# Shaping a minibinder for an LprI domain protein

The starting design is a helical minibinder of 93 residues. It lays its first helix across the target, a lysozyme inhibitor LprI N-terminal domain-containing protein from Enterobacterales, while its second and third helices add a few contacts.

Target: MKTKIISFTLLMLLSFSGGAALNQNESKQLSDINSRSNNKVTDALKELDKAEVAQVDNNPEMKKQISDLRASWDVMINKKCQLETFESNGTDAKTADFNQCLAKEYLKETEYFNGMLP

Starting design: SPIKDYIEELLKELQILKLLVEEFIEQAPPSAEIEALKKESEDLEKEIRKANKEIKKLMEETDDEEALQAAANFLQSLIQQLDALKQKVINAN

In silico complex, binder last:
Amino acid sequence: MKTKIISFTLLMLLSFSGGAALNQNESKQLSDINSRSNNKVTDALKELDKAEVAQVDNNPEMKKQISDLRASWDVMINKKCQLETFESNGTDAKTADFNQCLAKEYLKETEYFNGMLP
Amino acid sequence: SPIKDYIEELLKELQILKLLVEEFIEQAPPSAEIEALKKESEDLEKEIRKANKEIKKLMEETDDEEALQAAANFLQSLIQQLDALKQKVINAN
């Protein structure tokens, strides 16, 4: 039993060149991915805010309904992205996975507001 | 348990490596070769999701070191497949 565990650990050490742990290049790539993913969310939210404002300007009588829709949709996006990225919980991949999901969902919401008729 | 702790580390690295491969594919110029590698990545992602669910369940249900060792070996093979796929994407780019 101890011998099997020791042998497996030794095999892992002998066979890895980037298998069990991040190498230095992969750590830098992850940091860059996280930064880009944060920027994608920030940019997506700016475009969504613009689309919402434009819809309110075109349909001022619907301001409350548009605002209520935005608030409910953003809550749904958060829950959806928590579900879709569940497997990366507790890992260094979570931030980028979650942000990429958010950016995609905010884009869909923006497309909805931009496609609404006056 | 040391073997369960090791499996948890493999699961974490698997998620990070999966993300790296996805990013390399996303940044690569479109080509028939990259589209084929994208398909391979999607098939492997499905296998990784299934493995993650089944192995986390196994760790909750047992302390059987032989079963846990087999789970670790399987995760190592998935990591090797992701590393190979990453290299193929780099070479196709």

All structures and binding effects here are computed, not measured, and may be mistaken. Each trial modifies the working design, meaning the best so far, and is compared with it. Substitutions are always in the binder.

## Trial 1: Glu23Asp

Binder Glu23, in helix 1, touches target Ile33, forms a salt bridge with Arg36 and hydrogen-bonds to Gln100. With Glu23Asp, predicted affinity rises sharply, and the substitution is kept.

The shorter acid retains target Ile33 and Arg36 but trades Gln100 for Gln29. The binder shifts, and its Leu20 also meets Gln29, through packing and a backbone hydrogen bond. Losing one methylene probably lets the helix settle more snugly.

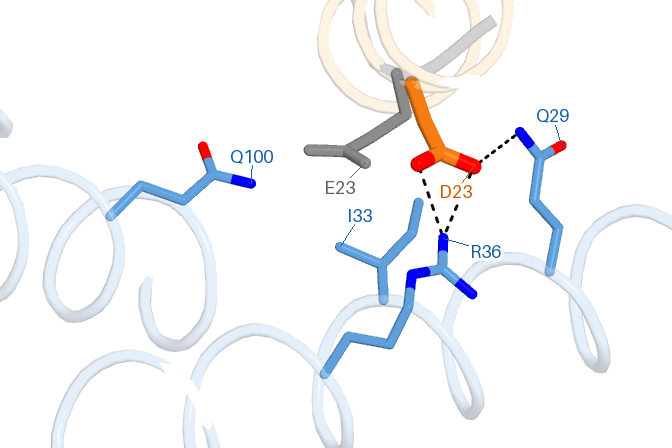
Glu23Asp with target Gln29, Ile33, Arg36 and Gln100; the old side chain is gray, the new one orange and target residues blue. Only one of the repeated predictions is pictured each time, with dashes for its possible hydrogen bonds; a bond that most other predictions lack is treated as absent in the text.

## Trial 2: Arg49Lys

Binder Arg49, in helix 2, forms a salt bridge with target Glu87. Arg49Lys roughly matches the working design in predicted binding and is not adopted.

In a shifted pose, lysine only grazes target Glu84 and Glu87, suggesting that the bridge contributes little.

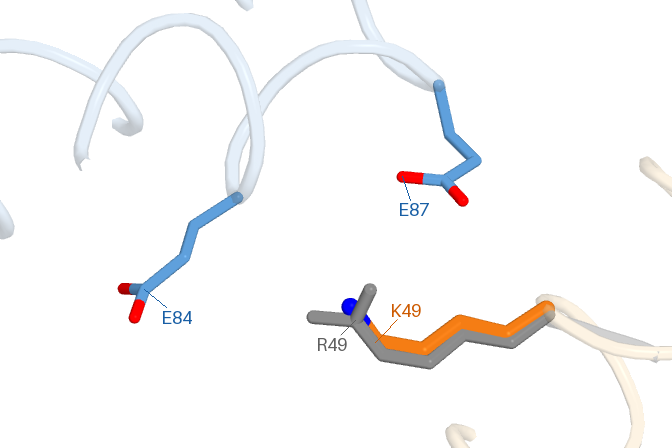
Arg49Lys with target Glu84 and Glu87, the old binder overlaid on the new pose.

## Trial 3: Gln15Asn

Binder Gln15, in helix 1, rests against target Glu87 and Thr91. Carrying Gln15Asn, the binder is predicted to bind worse, so glutamine stays.

The binder moves, and asparagine merely brushes target Glu87, Thr91 and Ala93. Its amide probably lacks the reach to pack well.

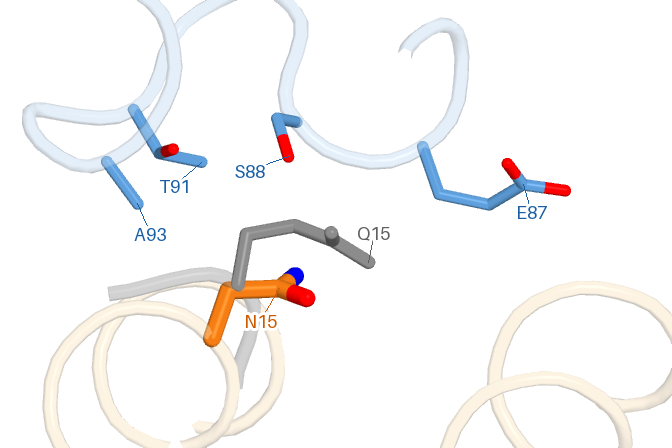
Gln15Asn with target Glu87, Ser88, Thr91 and Ala93.

## Trial 4: Phe24Asp

Binder Phe24, in helix 1, lies against target Gln29. With Phe24Asp, the binder is expected to attach more firmly, and this becomes the working design.

Aspartate hydrogen-bonds to target Gln29, as does binder Lys86 in the adjusted pose. That amide seems to prefer polar partners to an aromatic ring, even though binder Asp83 now approaches the like-charged target Glu26.

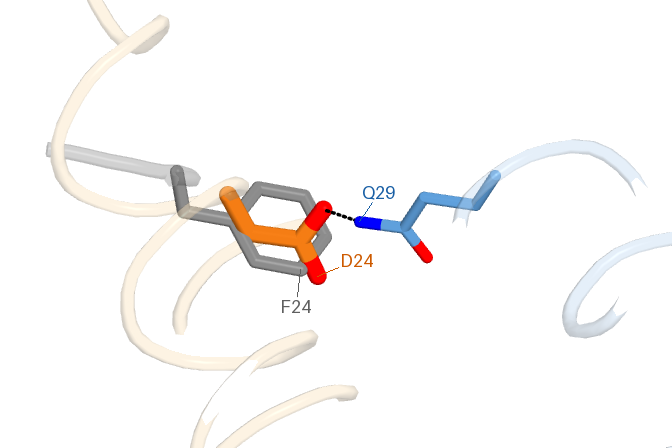
Phe24Asp with target Gln29.

## Trial 5: Asn73Glu

Binder Asn73, in helix 3, has no stable target contact. Modelling Asn73Glu suggests essentially unchanged binding, and asparagine remains.

Glutamate finds no partner either, which may explain why the added charge matters little.

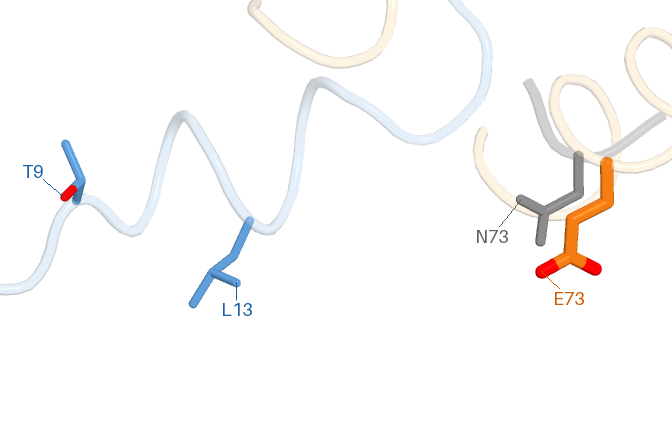
Asn73Glu with target Thr9 and Leu13.

## Trial 6: Gln15Asn

With Asp24 now in the binder, its Gln15 still leans on target Glu87 and Thr91. The predicted binding outlook for Gln15Asn is negative, and it is dropped.

The pose changes, leaving only faint contacts with target Glu87, Ser88, Thr91 and Ala93. Seeing this in two backgrounds strengthens the case that length matters here.

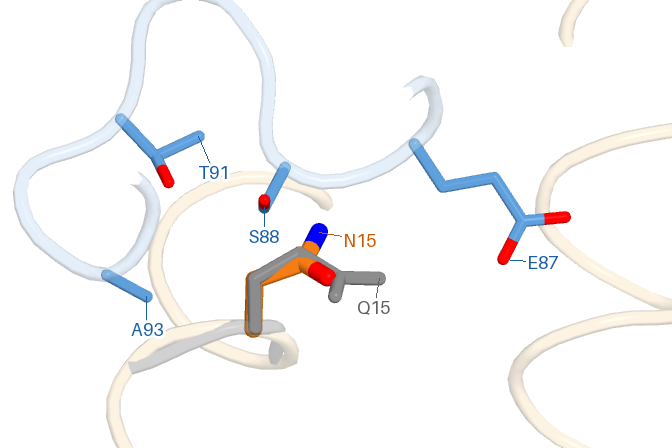
Gln15Asn with target Glu87, Ser88, Thr91 and Ala93, the old binder overlaid on the new pose.

## Trial 7: Lys12Tyr and Gln80Asn

Binder Lys12, in helix 1, touches target Thr91, while binder Gln80, in helix 3, has no lasting contact. With both substitutions, computed affinity falls, and neither is kept.

Tyrosine retains target Thr91 and adds packing and a hydrogen bond with Asp92. The binder shifts, its Ile16 reaches target Ala93, and its Asn80 stays unengaged. These added contacts do not explain the loss, and neither substitution can be blamed alone.

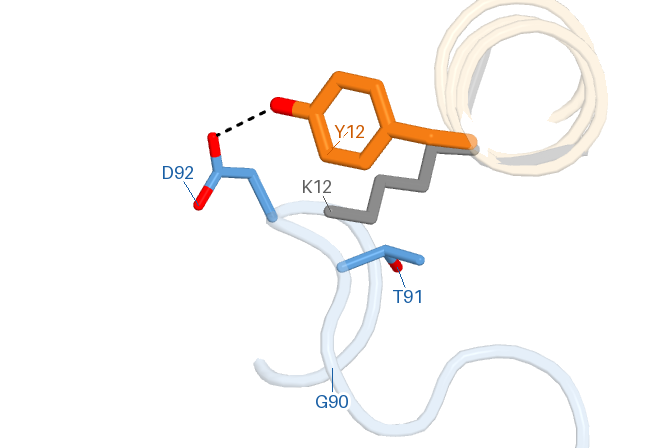
Lys12Tyr with target Gly90, Thr91 and Asp92, the old binder overlaid on the new pose.

## Trial 8: Glu9Trp and Leu20Lys

In binder helix 1, Glu9 has no stable partner, whereas Leu20 nestles against target Glu26, Gln29 and Leu30, with a backbone hydrogen bond to Gln29. The pair underperforms the working design in predicted binding and is set aside.

Tryptophan stays unengaged. Lysine gains a salt bridge and hydrogen bond with target Glu26 but loses Leu30, and binder Ile16 slips off target Leu22 as the pose changes. Lost hydrophobic packing may outweigh the new charge pair, though tryptophan could also contribute.

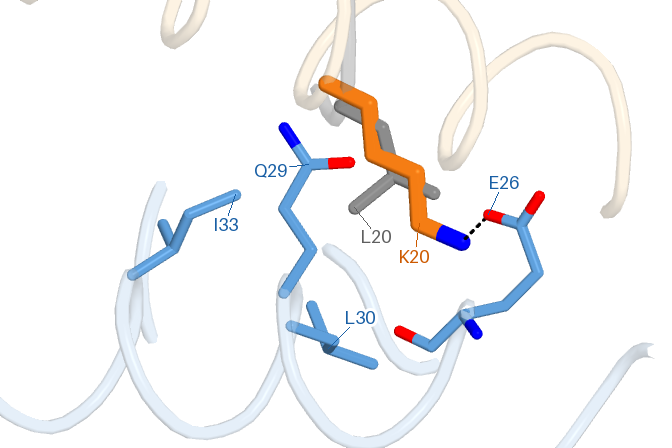
Leu20Lys with target Glu26, Gln29, Leu30 and Ile33.

## Trial 9: Leu19Ser

Binder Leu19, in helix 1, sits against target Ile33, Ala93 and Ala96. Carrying Leu19Ser, the binder is predicted to bind far worse, so leucine stays.

The variant cannot be placed reliably on the target, so its contacts are unknown. Small, polar serine probably cannot fill the nonpolar patch that leucine covers.

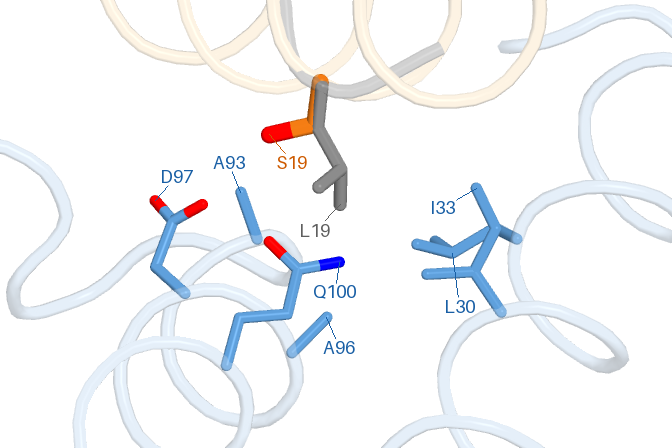
Leu19Ser overlaid on the earlier pose, with target Leu30, Ile33, Ala93, Ala96, Asp97 and Gln100.

## Trial 10: Glu13Ile and Ile16Val

In helix 1, binder Glu13 touches target Gly19 and Ala20, and binder Ile16 touches target Leu22 and Asp92. With both substitutions, the binder is expected to attach more firmly, and both are carried forward.

After a shift, isoleucine meets target Ala20 and Ala21, while valine retains Leu22 and Asp92 and adds Leu30 and Ala93. A nonpolar side chain plausibly suits the alanines, and the smaller valine may allow closer seating, but their contributions cannot be separated.

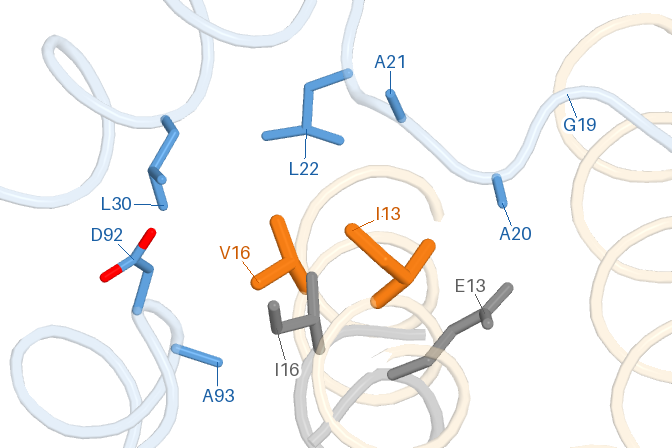
Glu13Ile and Ile16Val with target Gly19, Ala20, Ala21, Leu22, Leu30, Asp92 and Ala93.

## Trial 11: Asp23Leu and Phe74Gly

Binder Asp23 engages target Gln29, Ile33 and Arg36; binder Phe74, in helix 3, has no persistent target contact. Modelling the pair suggests much poorer binding, and it is rejected.

Leucine retains only target Ile33, and glycine finds no partner. Binder Leu19 loses target Ile33, binder Leu20 loses its backbone bond to target Gln29, and binder Glu26 loses its salt bridge to target Lys40. The missing polar links probably hurt, but glycine may also destabilize the binder's fold.

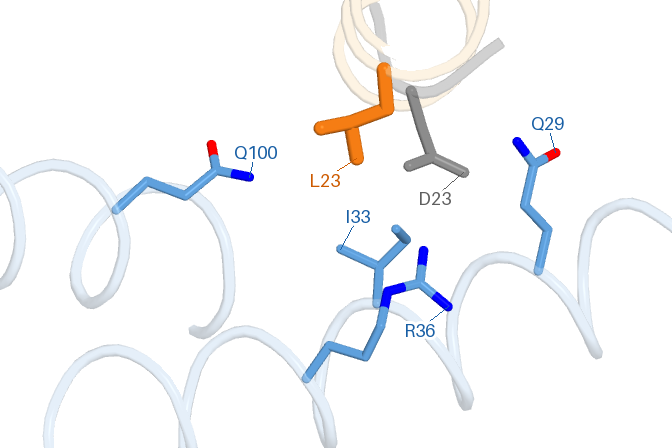
Asp23Leu with target Gln29, Ile33, Arg36 and Gln100.

## Trial 12: Lys86Arg

Binder Lys86, in helix 3, hydrogen-bonds to target Gln29. The computed binding outlook for Lys86Arg is unfavorable, so lysine remains.

Arginine preserves that bond and adds a salt bridge to target Glu26, so the contacts leave the decline unexplained.

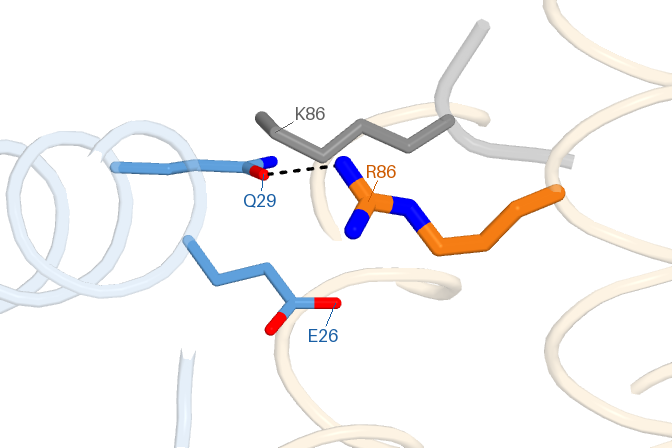
Lys86Arg with target Glu26 and Gln29.

## Trial 13: Asn52Thr

Binder Asn52, in helix 2, just skims target Glu87. With Asn52Thr, predicted affinity stays about where it was, and the working design stands.

Threonine makes no stable contact, so the original touch was probably dispensable.

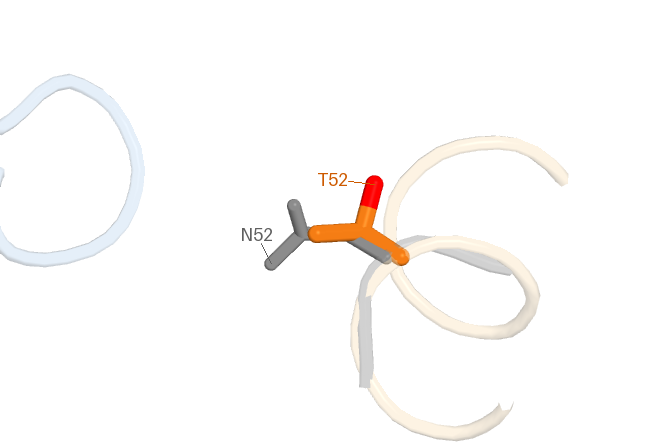
Asn52Thr, the old binder overlaid on the new pose, with no target residue near enough to draw.

## Trial 14: Asp23Ser

Binder Asp23 hydrogen-bonds to target Gln29, touches Ile33 and pairs with Arg36. Asp23Ser trails the working design in predicted binding and is dropped.

In a shifted pose, serine touches target Ile33 and hydrogen-bonds to Arg36, but the salt bridge and Gln29 bond disappear. Taken with trial 1, this suggests that the position needs both negative charge and a short reach.

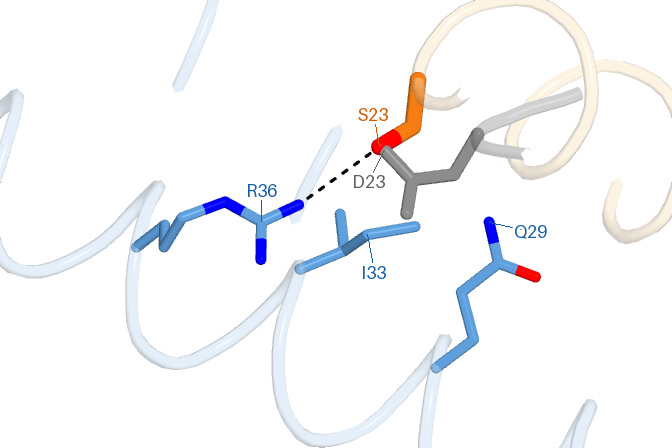
Asp23Ser with target Gln29, Ile33 and Arg36.

## Trial 15: Asp24Thr

Binder Asp24 hydrogen-bonds to target Gln29. Carrying Asp24Thr, the binder is predicted to bind much like the working design, which keeps aspartate.

Threonine also bonds to target Gln29, so hydrogen bonding, more than charge, probably sets both apart from phenylalanine.

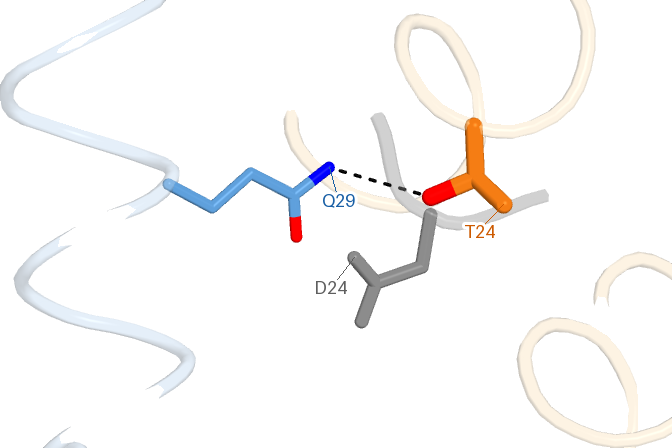
Asp24Thr with target Gln29.

## Trial 16: Gln80Ile

Binder Gln80, in helix 3, has no regular target partner. With Gln80Ile, the binder is expected to attach about as firmly, and glutamine stays.

Isoleucine is equally unengaged, so its nonpolar surface presumably adds nothing to the interface.

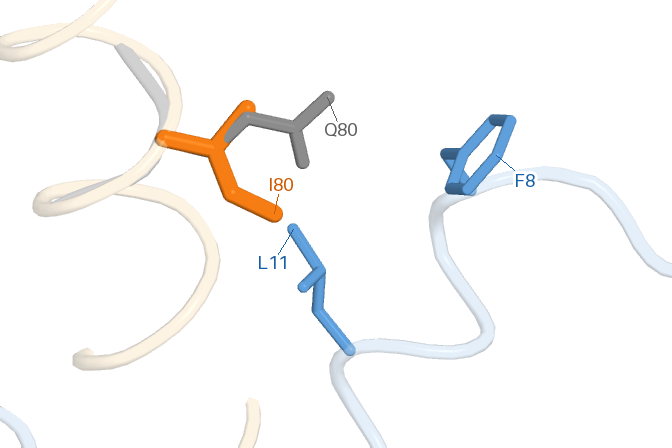
Gln80Ile with target Phe8 and Leu11, the old binder overlaid on the new pose.

## Trial 17: Glu61Asp and Ser77Val

Binder Glu61, in helix 2, and Ser77, in helix 3, both lack stable target contacts. Modelling the pair suggests similar binding, and neither is adopted.

The replacements form none either, consistent with positions outside the interface.

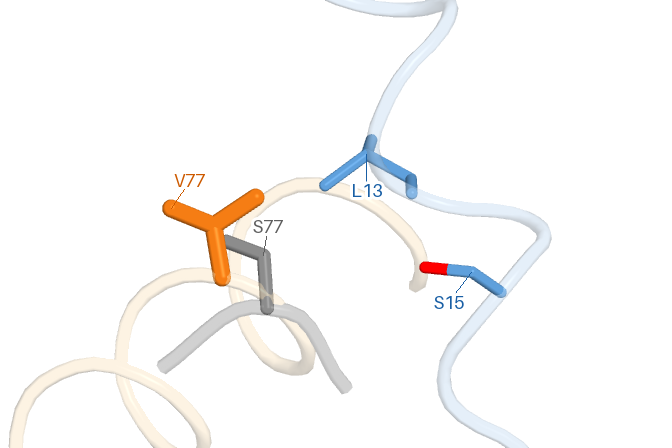
Ser77Val with target Leu13 and Ser15.

## Trial 18: Asp23Phe and Ile79Trp

Binder Asp23 contacts target Gln29, Ile33 and Arg36, while binder Ile79, in helix 3, grazes target Gly19. The predicted binding outlook for the pair is negative, and both are discarded.

Phenylalanine rests on the same three residues without the hydrogen bond or salt bridge, and binder Leu20 loses its backbone bond to target Gln29. Tryptophan covers target Gly19, Ala20 and Ala21. Extra packing apparently cannot replace the polar links, although neither substitution is tested alone.

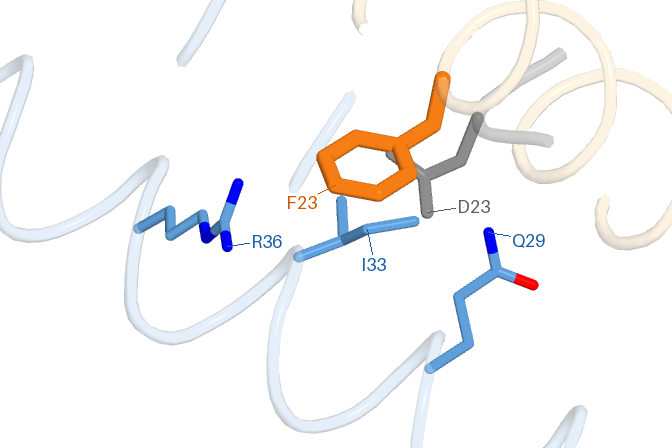
Asp23Phe with target Gln29, Ile33 and Arg36.

## Trial 19: Arg49Lys

Binder Arg49 lies against target Glu87 and forms a salt bridge with it. With Arg49Lys, computed affinity holds roughly level, and arginine remains.

This time lysine preserves the bridge. Similar outcomes with and without it suggest a minor interaction.

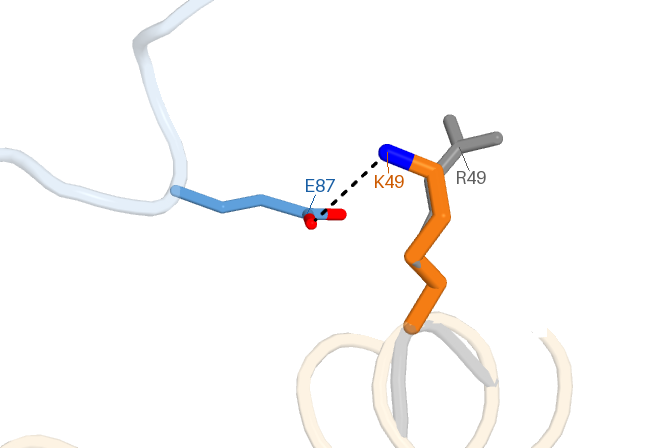
Arg49Lys with target Glu87, the old binder overlaid on the new pose.

## The final design

The best design overall comes from trial 10. It carries Glu13Ile, Ile16Val, Glu23Asp and Phe24Asp, and is predicted to bind far better than the start, with a confidently modelled interface.

Final design: SPIKDYIEELLKILQVLKLLVEDDIEQAPPSAEIEALKKESEDLEKEIRKANKEIKKLMEETDDEEALQAAANFLQSLIQQLDALKQKVINAN

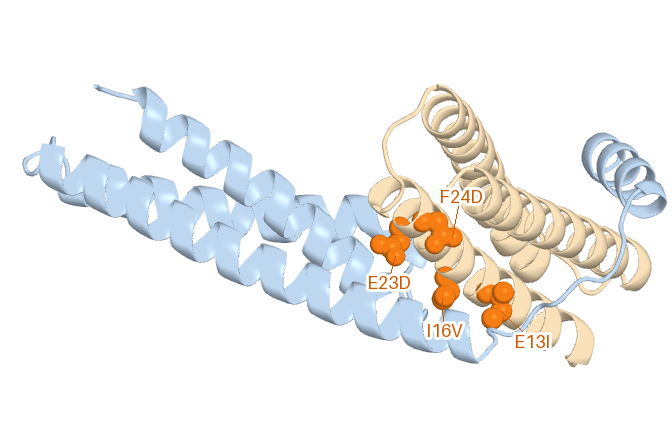
The final complex, with the target pale blue, the binder pale orange and side chains that differ from the start as orange spheres.

## What this target wants

The predictions favor an interface carried by binder helix 1. Its nonpolar center is Leu19, against target Ile33, Ala93 and Ala96. Binder Ile13, Val16 and Leu20 appear to extend that packing, though the evidence comes from paired substitutions.

Around this center, they favor polar side chains of the proper length: aspartate at binder position 23 for target Gln29 and Arg36, aspartate or threonine at 24 for target Gln29, and glutamine at 15 to reach target Thr91. In helix 3, lysine is preferred to arginine at 86.

The predictions argue against serine at binder position 19, shortening 15, and lengthening or neutralizing 23. Binder positions 49, 52, 61, 73, 77 and 80 each tolerate a substitution without benefit. Extra contacts alone are a poor guide, since even an added salt bridge can accompany weaker predicted binding.